The site on this fungal DNA-directed RNA polymerase subunit posed a mixed chemical problem. Apolar side chains, including Phe2, Leu4, Ile45, Ile74 and Trp76, lay beside a strand with backbone available for hydrogen bonding. Nearby, the acidic Glu82 and Asp85 shared a patch with the basic Arg142. A binder had to meet all three kinds of surface with one small fold.

The target sequence: MFFLKYLEREISIHPSFFGREMEDRLRERLFADMEGSCNGEYYIICVIDIYNISPGRVKPGRGEANFTINYRAILWKPFKGETLDCAVTNVKPQGVFCDAGPLTVFVSKLHLPADMKHNPDAPNPQFSNAAGDSIEKGSAVRVQLIGLRSDVGQMFAIGKMSANWFG

The starting design, a 74-residue minibinder: MRKIEIIFRAKLSFEQQVKVVKDLVREQAKRGNLVSVMSIGRDEFLVEVLAEDVSPEVKERIEKLIEELVRKYQ

Backbone model:
């Protein structure tokens, strides 16, 4: 799910950046720090704009200045029960790993279509059925999220493939 | 604020969704509106807009904008 959110970040700059380009440096630093980042709850997809920059606060003994930046960003947050389009990245005997944009999702073999079996005789790691369908690296699949886990600076999900699992 | 809900269908990659959402959010922000977008099925999305003005004319304007953005980025 995509959201607009008002966010805040402190940025310190070194005295070598003090001058008329200081706001451009703060903007560049904010974008480099925040775009594509994850806090374990959501991803920051893009920064829209900055709507406030505080007066600088000087650190004792260093001359660096701290600024509080108020900005708007588009977030993406996965939710339990969402069905997402994914690309398979790795196939193991226990299940498949796939990516839903920035989110890694694991689908256990028990949550694959019931006719899908791990095929150890194939030239590449895959699950397949008697009808000749296969799930292998690069397969487009639809996955319903049944669980979400936060980790330090990332998210991981557990999913299942629905009856309409082909992308 | 009150809520406008719009459902639309489009085959969009994640990158195309980001582009559509980015432009939609920017346009609605000019009007003081908050936007969320959720996948609700195969190629199906729910857009929620929190706005002061939720008249049918506003809803139609947003629907047309979504159609234009989908065409632009598909």
């Amino acid at each position: 799910m995509f959201f607009l959110k008002y966010l805040e970040r402190e940025i310190s700059i070194h005295p070598s950046f003090f001058g008329r380009e200081m706001e451009d440096r703060l903007r560049e630093r904010l974008f480099a720090d925040m775009e594509g980042s994850c806090n374990g709850e959501y991803y920051i997809i893009c920064v829209i704009d900055i709507y406030n920059i505080s007066p600088g606060r000087v650190k004792p003994g260093r001359g660096e200045a701290n600024f509080t930046i108020n900005y708007r960003a588009i977030l993406w947050k996965p939710f339990k029960g969402e069905t997402l389009d994914c690309a398979v990245t790795n196939v193991k005997p226990q299940g498949v790993f796939c990516d839903a944009g920035p989110l890694t999702v694991f689908v256990s073999k028990l949550h694959l279509p019931a006719d899908m079996k791990h095929n150890p005789d194939a030239p590449n790691p895959q699950f397949s059925n008697a009808a000749g369908d296969s799930i292998e690296k690069g397969s487009a699949v639809r996955v319903q999220l049944i669980g979400l886990r936060s980790d330090v600076g990332q998210m991981f999900a557990i999913g299942k493939m629905s009856a309409n699992w082909f992308g | 604020m009150r809520k406008i809900e719009i459902i639309f269908r489009a085959k969009l990659s994640f990158e195309q969704q980001v582009k559509v959402v980015k432009d939609l959010v920017r346009e609605q922000a000019k009007r003081g509106n908050l936007v969320s977008v959720m996948s609700i099925g195969r190629d199906e999305f729910l857009v929620e807009v929190l706005a002061e003005d939720v008249s049918p004319e506003v809803k139609e304007r947003i629907e047309k904008l979504i159609e234009e953005l989908v065409r632009k980025y598909q």

The binder's first helix lay across the apolar surface, its second strand paired with the target through a backbone hydrogen bond from Val37 to the target's Phe2, and the following loop approached the charged patch. Each variant was built on the best design so far, called the template, and compared with it. All structures and effects described here came from computer prediction, and none was confirmed by experiment.

Ser39→Glu, in the binder's second strand, raised predicted affinity. The serine had only grazed the target's Glu82, whereas the longer, negatively charged glutamate formed a salt bridge with the target's Arg142. It also came near the like charge of Asp85, but the attraction apparently outweighed that repulsion. This variant became the template.

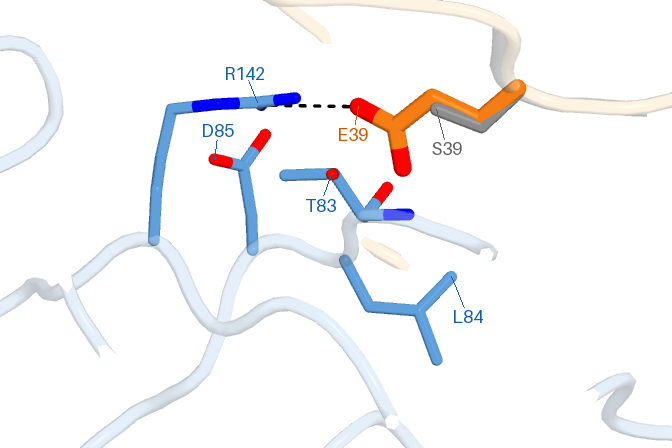
Ser39→Glu beside the target's Asp85 and Arg142, with the old side chain in gray, the new one in orange and target residues in blue. In every panel, a dashed line is a polar contact in that particular model; the text counts only contacts that most of the models share.

With Glu39→Val, predicted affinity was lower. Valine generally suits a strand, but it is short and uncharged, and here it made no lasting contact with the target. Both the salt bridge to Arg142 and the repulsion from Asp85 disappeared, supporting the idea that the glutamate was favorable on balance. Glu39 stayed.

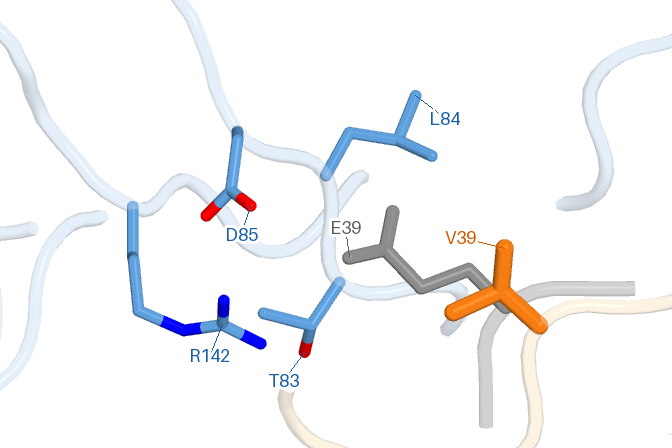
Glu39→Val with the target's Thr83, Leu84, Asp85 and Arg142.

Phe14→Trp, near the start of the binder's first helix, gave higher predicted affinity. Both rings nestled against the same target residues: Phe2, Ile45, Trp76, Gly101 and Pro102. With no new partner to explain the gain, the likeliest reading was that the larger indole filled this apolar pocket more completely. Trp14 was carried forward.

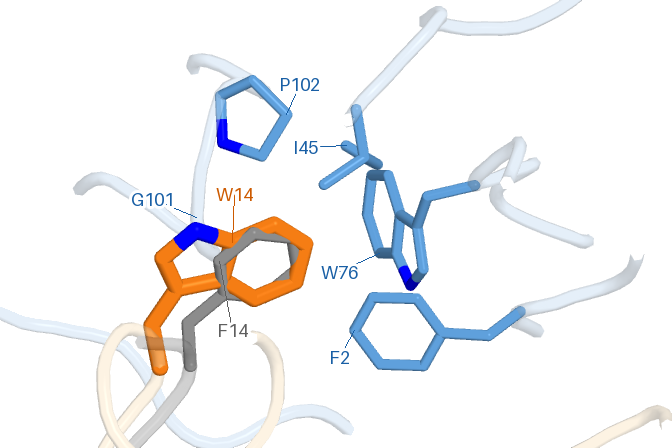
Phe14→Trp among the target's Phe2, Ile45, Trp76, Gly101 and Pro102.

Further along that helix, Val21→Arg made predicted affinity much lower. Valine had rested against the target's Phe2 and Ile74, and arginine kept only Phe2. The binder's Val25 also lost Ile74, its Ser36 lost Phe3, and a backbone hydrogen bond between its Val35 and the target's Leu4 disappeared. A long, charged side chain in this greasy spot probably disturbed the seating of both helix and strand, and the template kept valine.

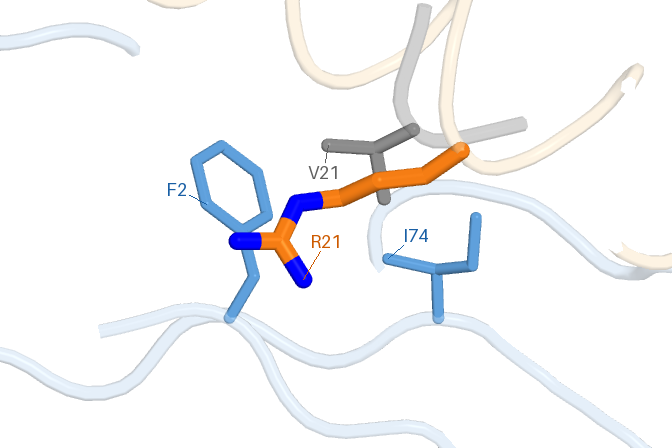
Val21→Arg next to the target's Phe2 and Ile74.

Lys22→Phe + Val37→Ile lowered predicted affinity. On the helix, phenylalanine retained the lysine's contacts with the target's Cys46 and Ile74 and added Ile48. On the strand, isoleucine preserved the backbone hydrogen bond to the target's Phe2 but no longer packed against that residue as valine had. Extra apolar bulk was evidently no guarantee of a better fit, although neither substitution could be blamed individually. Both were dropped.

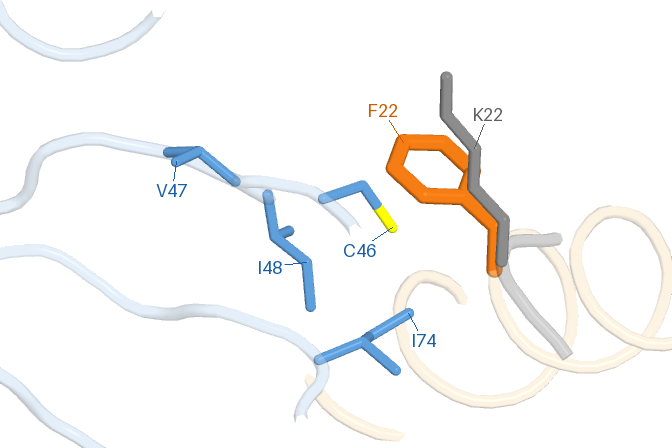
Lys22→Phe with the target's Cys46, Val47, Ile48 and Ile74.

For the double charge reversal Lys11→Glu + Glu39→Arg, predicted affinity came out lower. Arg39 traded the salt bridge with the target's Arg142 for one with Asp85. Meanwhile, the binder's loop residue 11 lost its hydrogen bond to the backbone of the target's Gly167, and the binder's Arg42 lost its own to Asn164. Those losses may have outweighed the new bridge, or Asp85 may have been the poorer partner. The template stood.

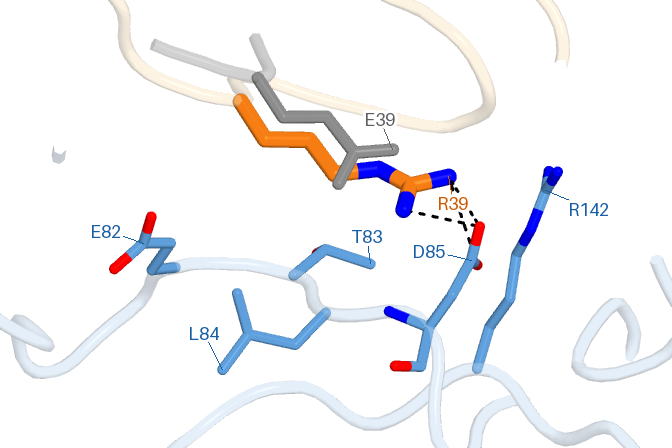
Glu39→Arg beside the target's Glu82, Asp85 and Arg142.

Gln17→Asp + Arg26→Thr, both in the first helix, led to lower predicted affinity. Aspartate still touched the target's Phe2, but put a charge beside that apolar ring. Arg26 had lain against the target's Ile48 and hydrogen-bonded to its backbone, while the short threonine hardly reached it. The binder's Val25 and Val37 lost packing too, and the Val35 backbone bond vanished. Either substitution could have been responsible, and neither was kept.

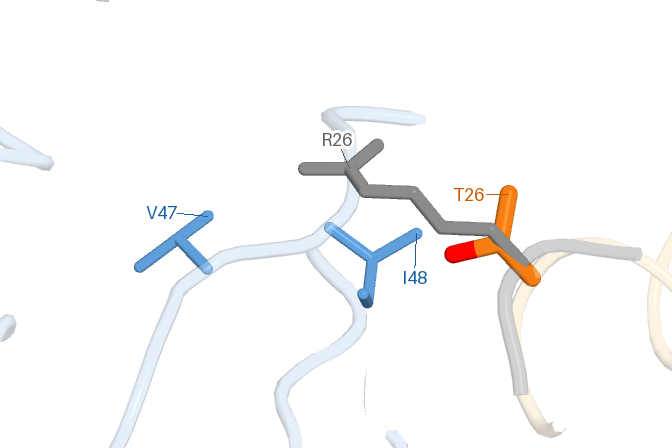
Arg26→Thr near the target's Val47 and Ile48.

Gln17→Leu left predicted affinity about the same. Leucine leaned on the target's Phe2 just as glutamine had. Since a neutral polar side chain and an apolar one served equally well, this position seemed to gain little from added hydrophobicity. The template retained glutamine.

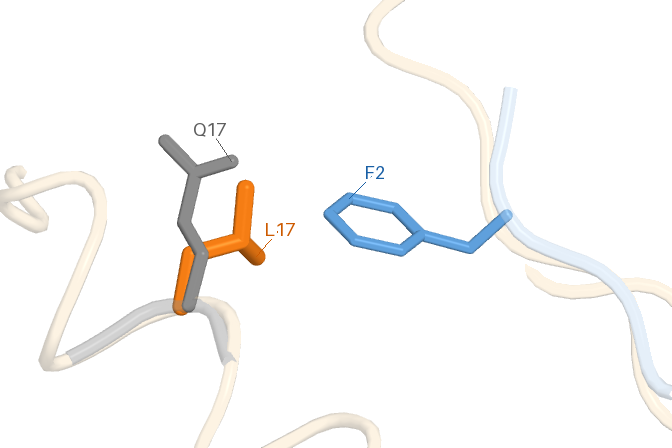
Gln17→Leu against the target's Phe2.

Ser36→Arg + Glu39→Pro, both in the second strand, came with lower predicted affinity. Arg36 added the target's Met1 to the existing Phe3 contact. Pro39 settled against the target's Phe79 and Glu82, giving up the salt bridge to Arg142, which paired with the binder's Asp43 instead. Backbone hydrogen bonds involving the binder's Val35 and Arg42 were lost, as was Val37's packing on the target's Phe2. Proline, lacking an amide hydrogen, could have distorted the strand, but its effect was not isolated. The pair was discarded.

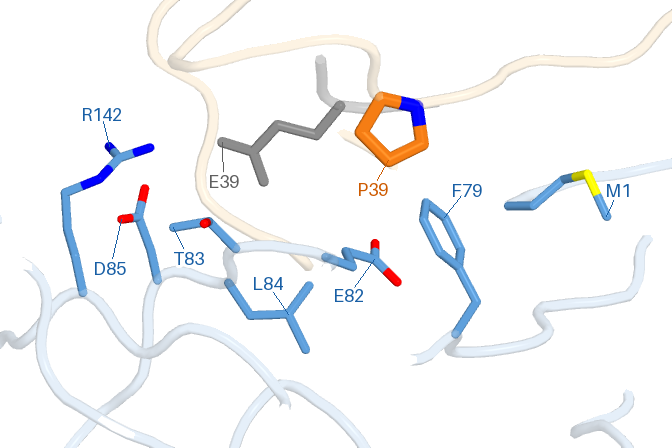
Glu39→Pro with the target's Phe79, Glu82, Asp85 and Arg142.

Under Val21→Gln, predicted affinity fell sharply. The variant could not be placed on the target with confidence, so no new contacts could be read. Together with the arginine result, this suggested that the space beside the target's Phe2 and Ile74 poorly tolerated a longer, polar side chain, even an uncharged one. Val21 remained.

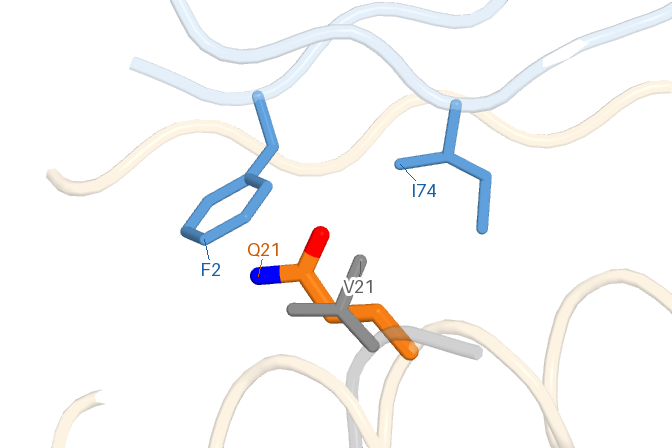
Val21→Gln with the target's Phe2 and Ile74.

In the binder's loop after the second strand, Arg42→Phe gave lower predicted affinity. Arginine had lain against the target's Arg142, despite their like charges, and hydrogen-bonded to the backbone of Asn164 and Phe166. Phenylalanine touched Arg142 and Gly167 but could form no such bonds, and the binder's Val25, Val35 and Ser36 lost contacts farther away. A rigid apolar ring seemed ill suited to this polar corner, and it was not adopted.

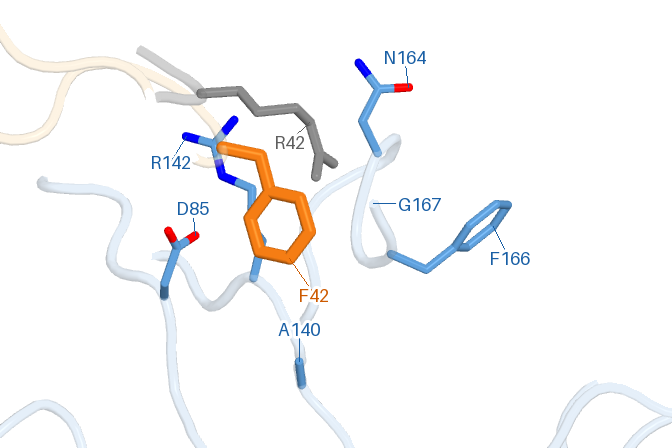
Arg42→Phe near the target's Arg142, Asn164, Phe166 and Gly167.

Ser36→Gly brought a large drop in predicted affinity. Serine had sat against the target's Phe3, while glycine only brushed Phe2. That small change in contact hardly explained so large an effect. Glycine's flexibility may have loosened the strand right beside the backbone bond from the binder's Val37. Serine was retained.

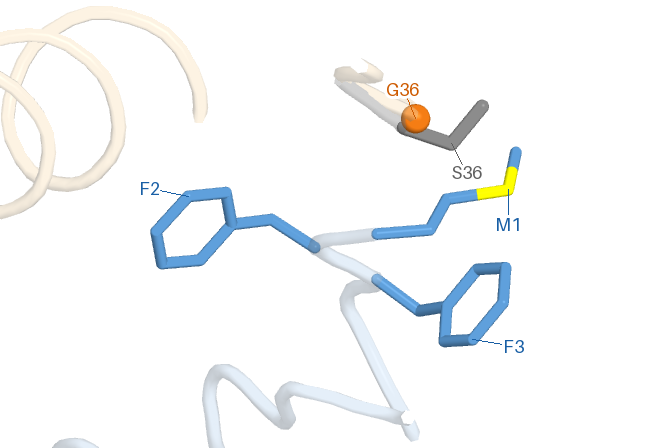
Ser36→Gly alongside the target's Met1, Phe2 and Phe3.

Toward the end of the first helix, Val25→Ile + Ala29→Leu produced higher predicted affinity. Ile25 kept the target's Leu4 and Ile74 but not Ile48. Where alanine had scarcely reached the target's Arg72, Leu29 lay against both it and Leu4. The gain came even though the binder's Val21 lost Ile74, Ser36 lost Phe3 and Val35 lost its backbone bond. Better coverage around Leu4 was a plausible cause, though the credit belonged to the pair, and both entered the template.

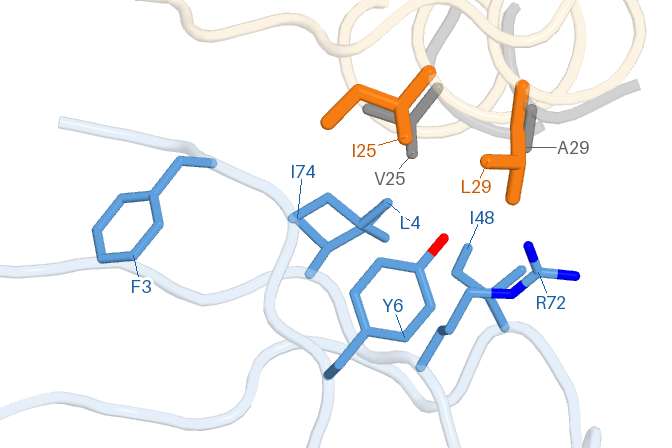
Val25→Ile + Ala29→Leu with the target's Leu4, Ile48, Arg72 and Ile74.

After Arg42→Lys, predicted affinity was essentially unchanged. Lysine still lay against the target's Arg142, but lacked arginine's hydrogen bonds to the backbone of Asn164, Phe166 and Gly167. Those bonds therefore looked dispensable. What lysine shared with arginine, and phenylalanine lacked, was a flexible chain with a charged tip, which may have mattered more. The template kept arginine.

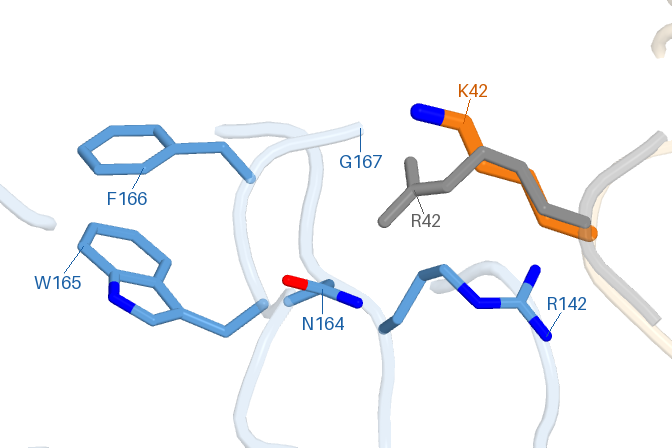
Arg42→Lys beside the target's Arg142, Asn164, Phe166 and Gly167.

Trp14→Ile made predicted affinity far lower, and no reliable bound arrangement emerged. Tryptophan had occupied the pocket formed by the target's Phe2, Ile45, Trp76, Gly101 and Pro102. Isoleucine is also apolar, but smaller and branched. The results for all three residues suggested that this pocket needed a broad aromatic face, so Trp14 stayed.

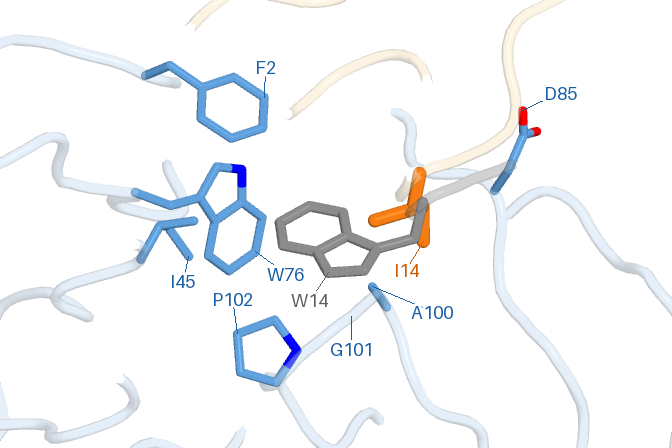
Trp14→Ile with the target's Phe2, Ile45, Trp76, Gly101 and Pro102.

Arg31→Lys, at the end of the first helix, made no appreciable difference to predicted affinity. Neither side chain engaged the target consistently, and the positive charge was preserved, so the interface had little reason to respond. The substitution was not carried forward.

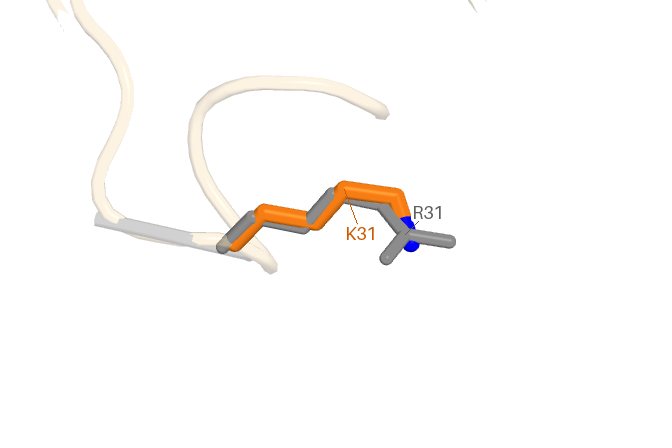
Arg31→Lys, with no target residue close enough to be drawn.

With Arg42→Lys + Phe45→Trp, predicted affinity was higher. Lys42 again touched the target's Arg142 without the backbone hydrogen bonds. The binder's residue 45, in its third strand, made no persistent target contact as either ring, but its Ile25 gained a contact with the target's Phe3. Because Lys42 alone had been neutral on this template, the gain pointed to Trp45, by itself or together with the lysine. It perhaps acted by adjusting the binder's internal packing. Both substitutions were kept.

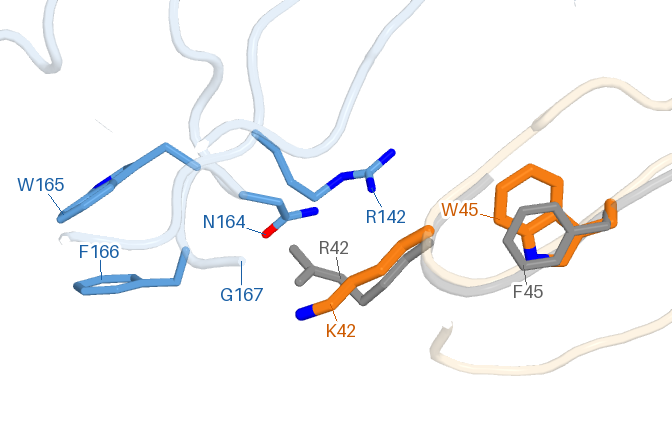
Arg42→Lys + Phe45→Trp with the target's Arg142, Asn164, Phe166 and Gly167.

Val21→Ile lowered predicted affinity. Isoleucine touched the target's Phe2 as valine had, but the binder's Val18 and Val37 lost their packing against that residue, and Ile25 lost Phe3. Even one extra carbon seemed to crowd the neighboring contacts. The penalty was milder than with arginine or glutamine, consistent with a site sensitive to both size and polarity. Valine was retained.

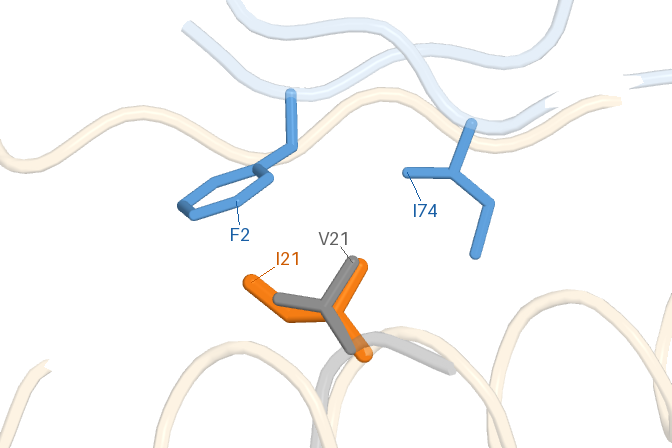
Val21→Ile next to the target's Phe2 and Ile74.

The best design overall combined Phe14→Trp + Val25→Ile + Ala29→Leu + Ser39→Glu + Arg42→Lys + Phe45→Trp. Its predicted affinity was far higher than that of the starting design, and its interface was modelled with confidence.

The final sequence: MRKIEIIFRAKLSWEQQVKVVKDLIREQLKRGNLVSVMEIGKDEWLVEVLAEDVSPEVKERIEKLIEELVRKYQ

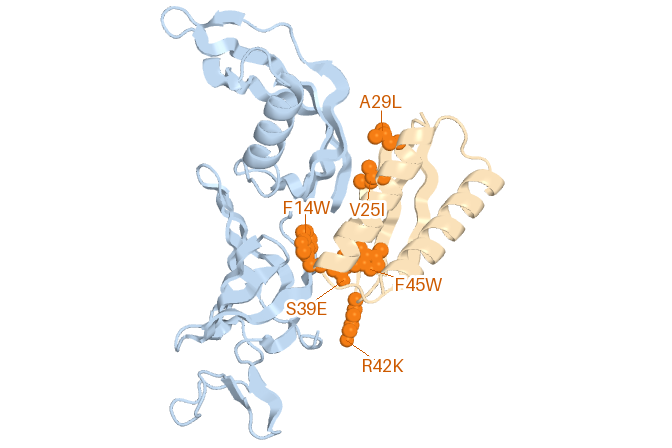
The whole final complex, with the target in pale blue, the binder in pale orange and the side chains that differ from the start as orange spheres.

For this target, the predictions favored a helix with apolar side chains sized to their sites. That meant a large aromatic at binder position 14, best as tryptophan, for the pocket by the target's Trp76 and Pro102, and a small valine at 21 against the target's Phe2. Isoleucine at 25 with leucine at 29 covered the target's Leu4, while the binder's Val18, Lys22 and Arg26 continued the contact along the target's Ile45, Cys46 and Ile48.

Beside the helix, they favored a strand hydrogen-bonded through Val37 to the target's Phe2, with glutamate at 39 to meet the target's Arg142. Lysine or arginine suited position 42, and tryptophan at 45, tested only with Lys42, appeared to help indirectly. The choices to avoid were a smaller aliphatic residue at 14, larger or polar side chains at 21, glycine at 36, loss of the acid at 39 and an apolar ring at 42.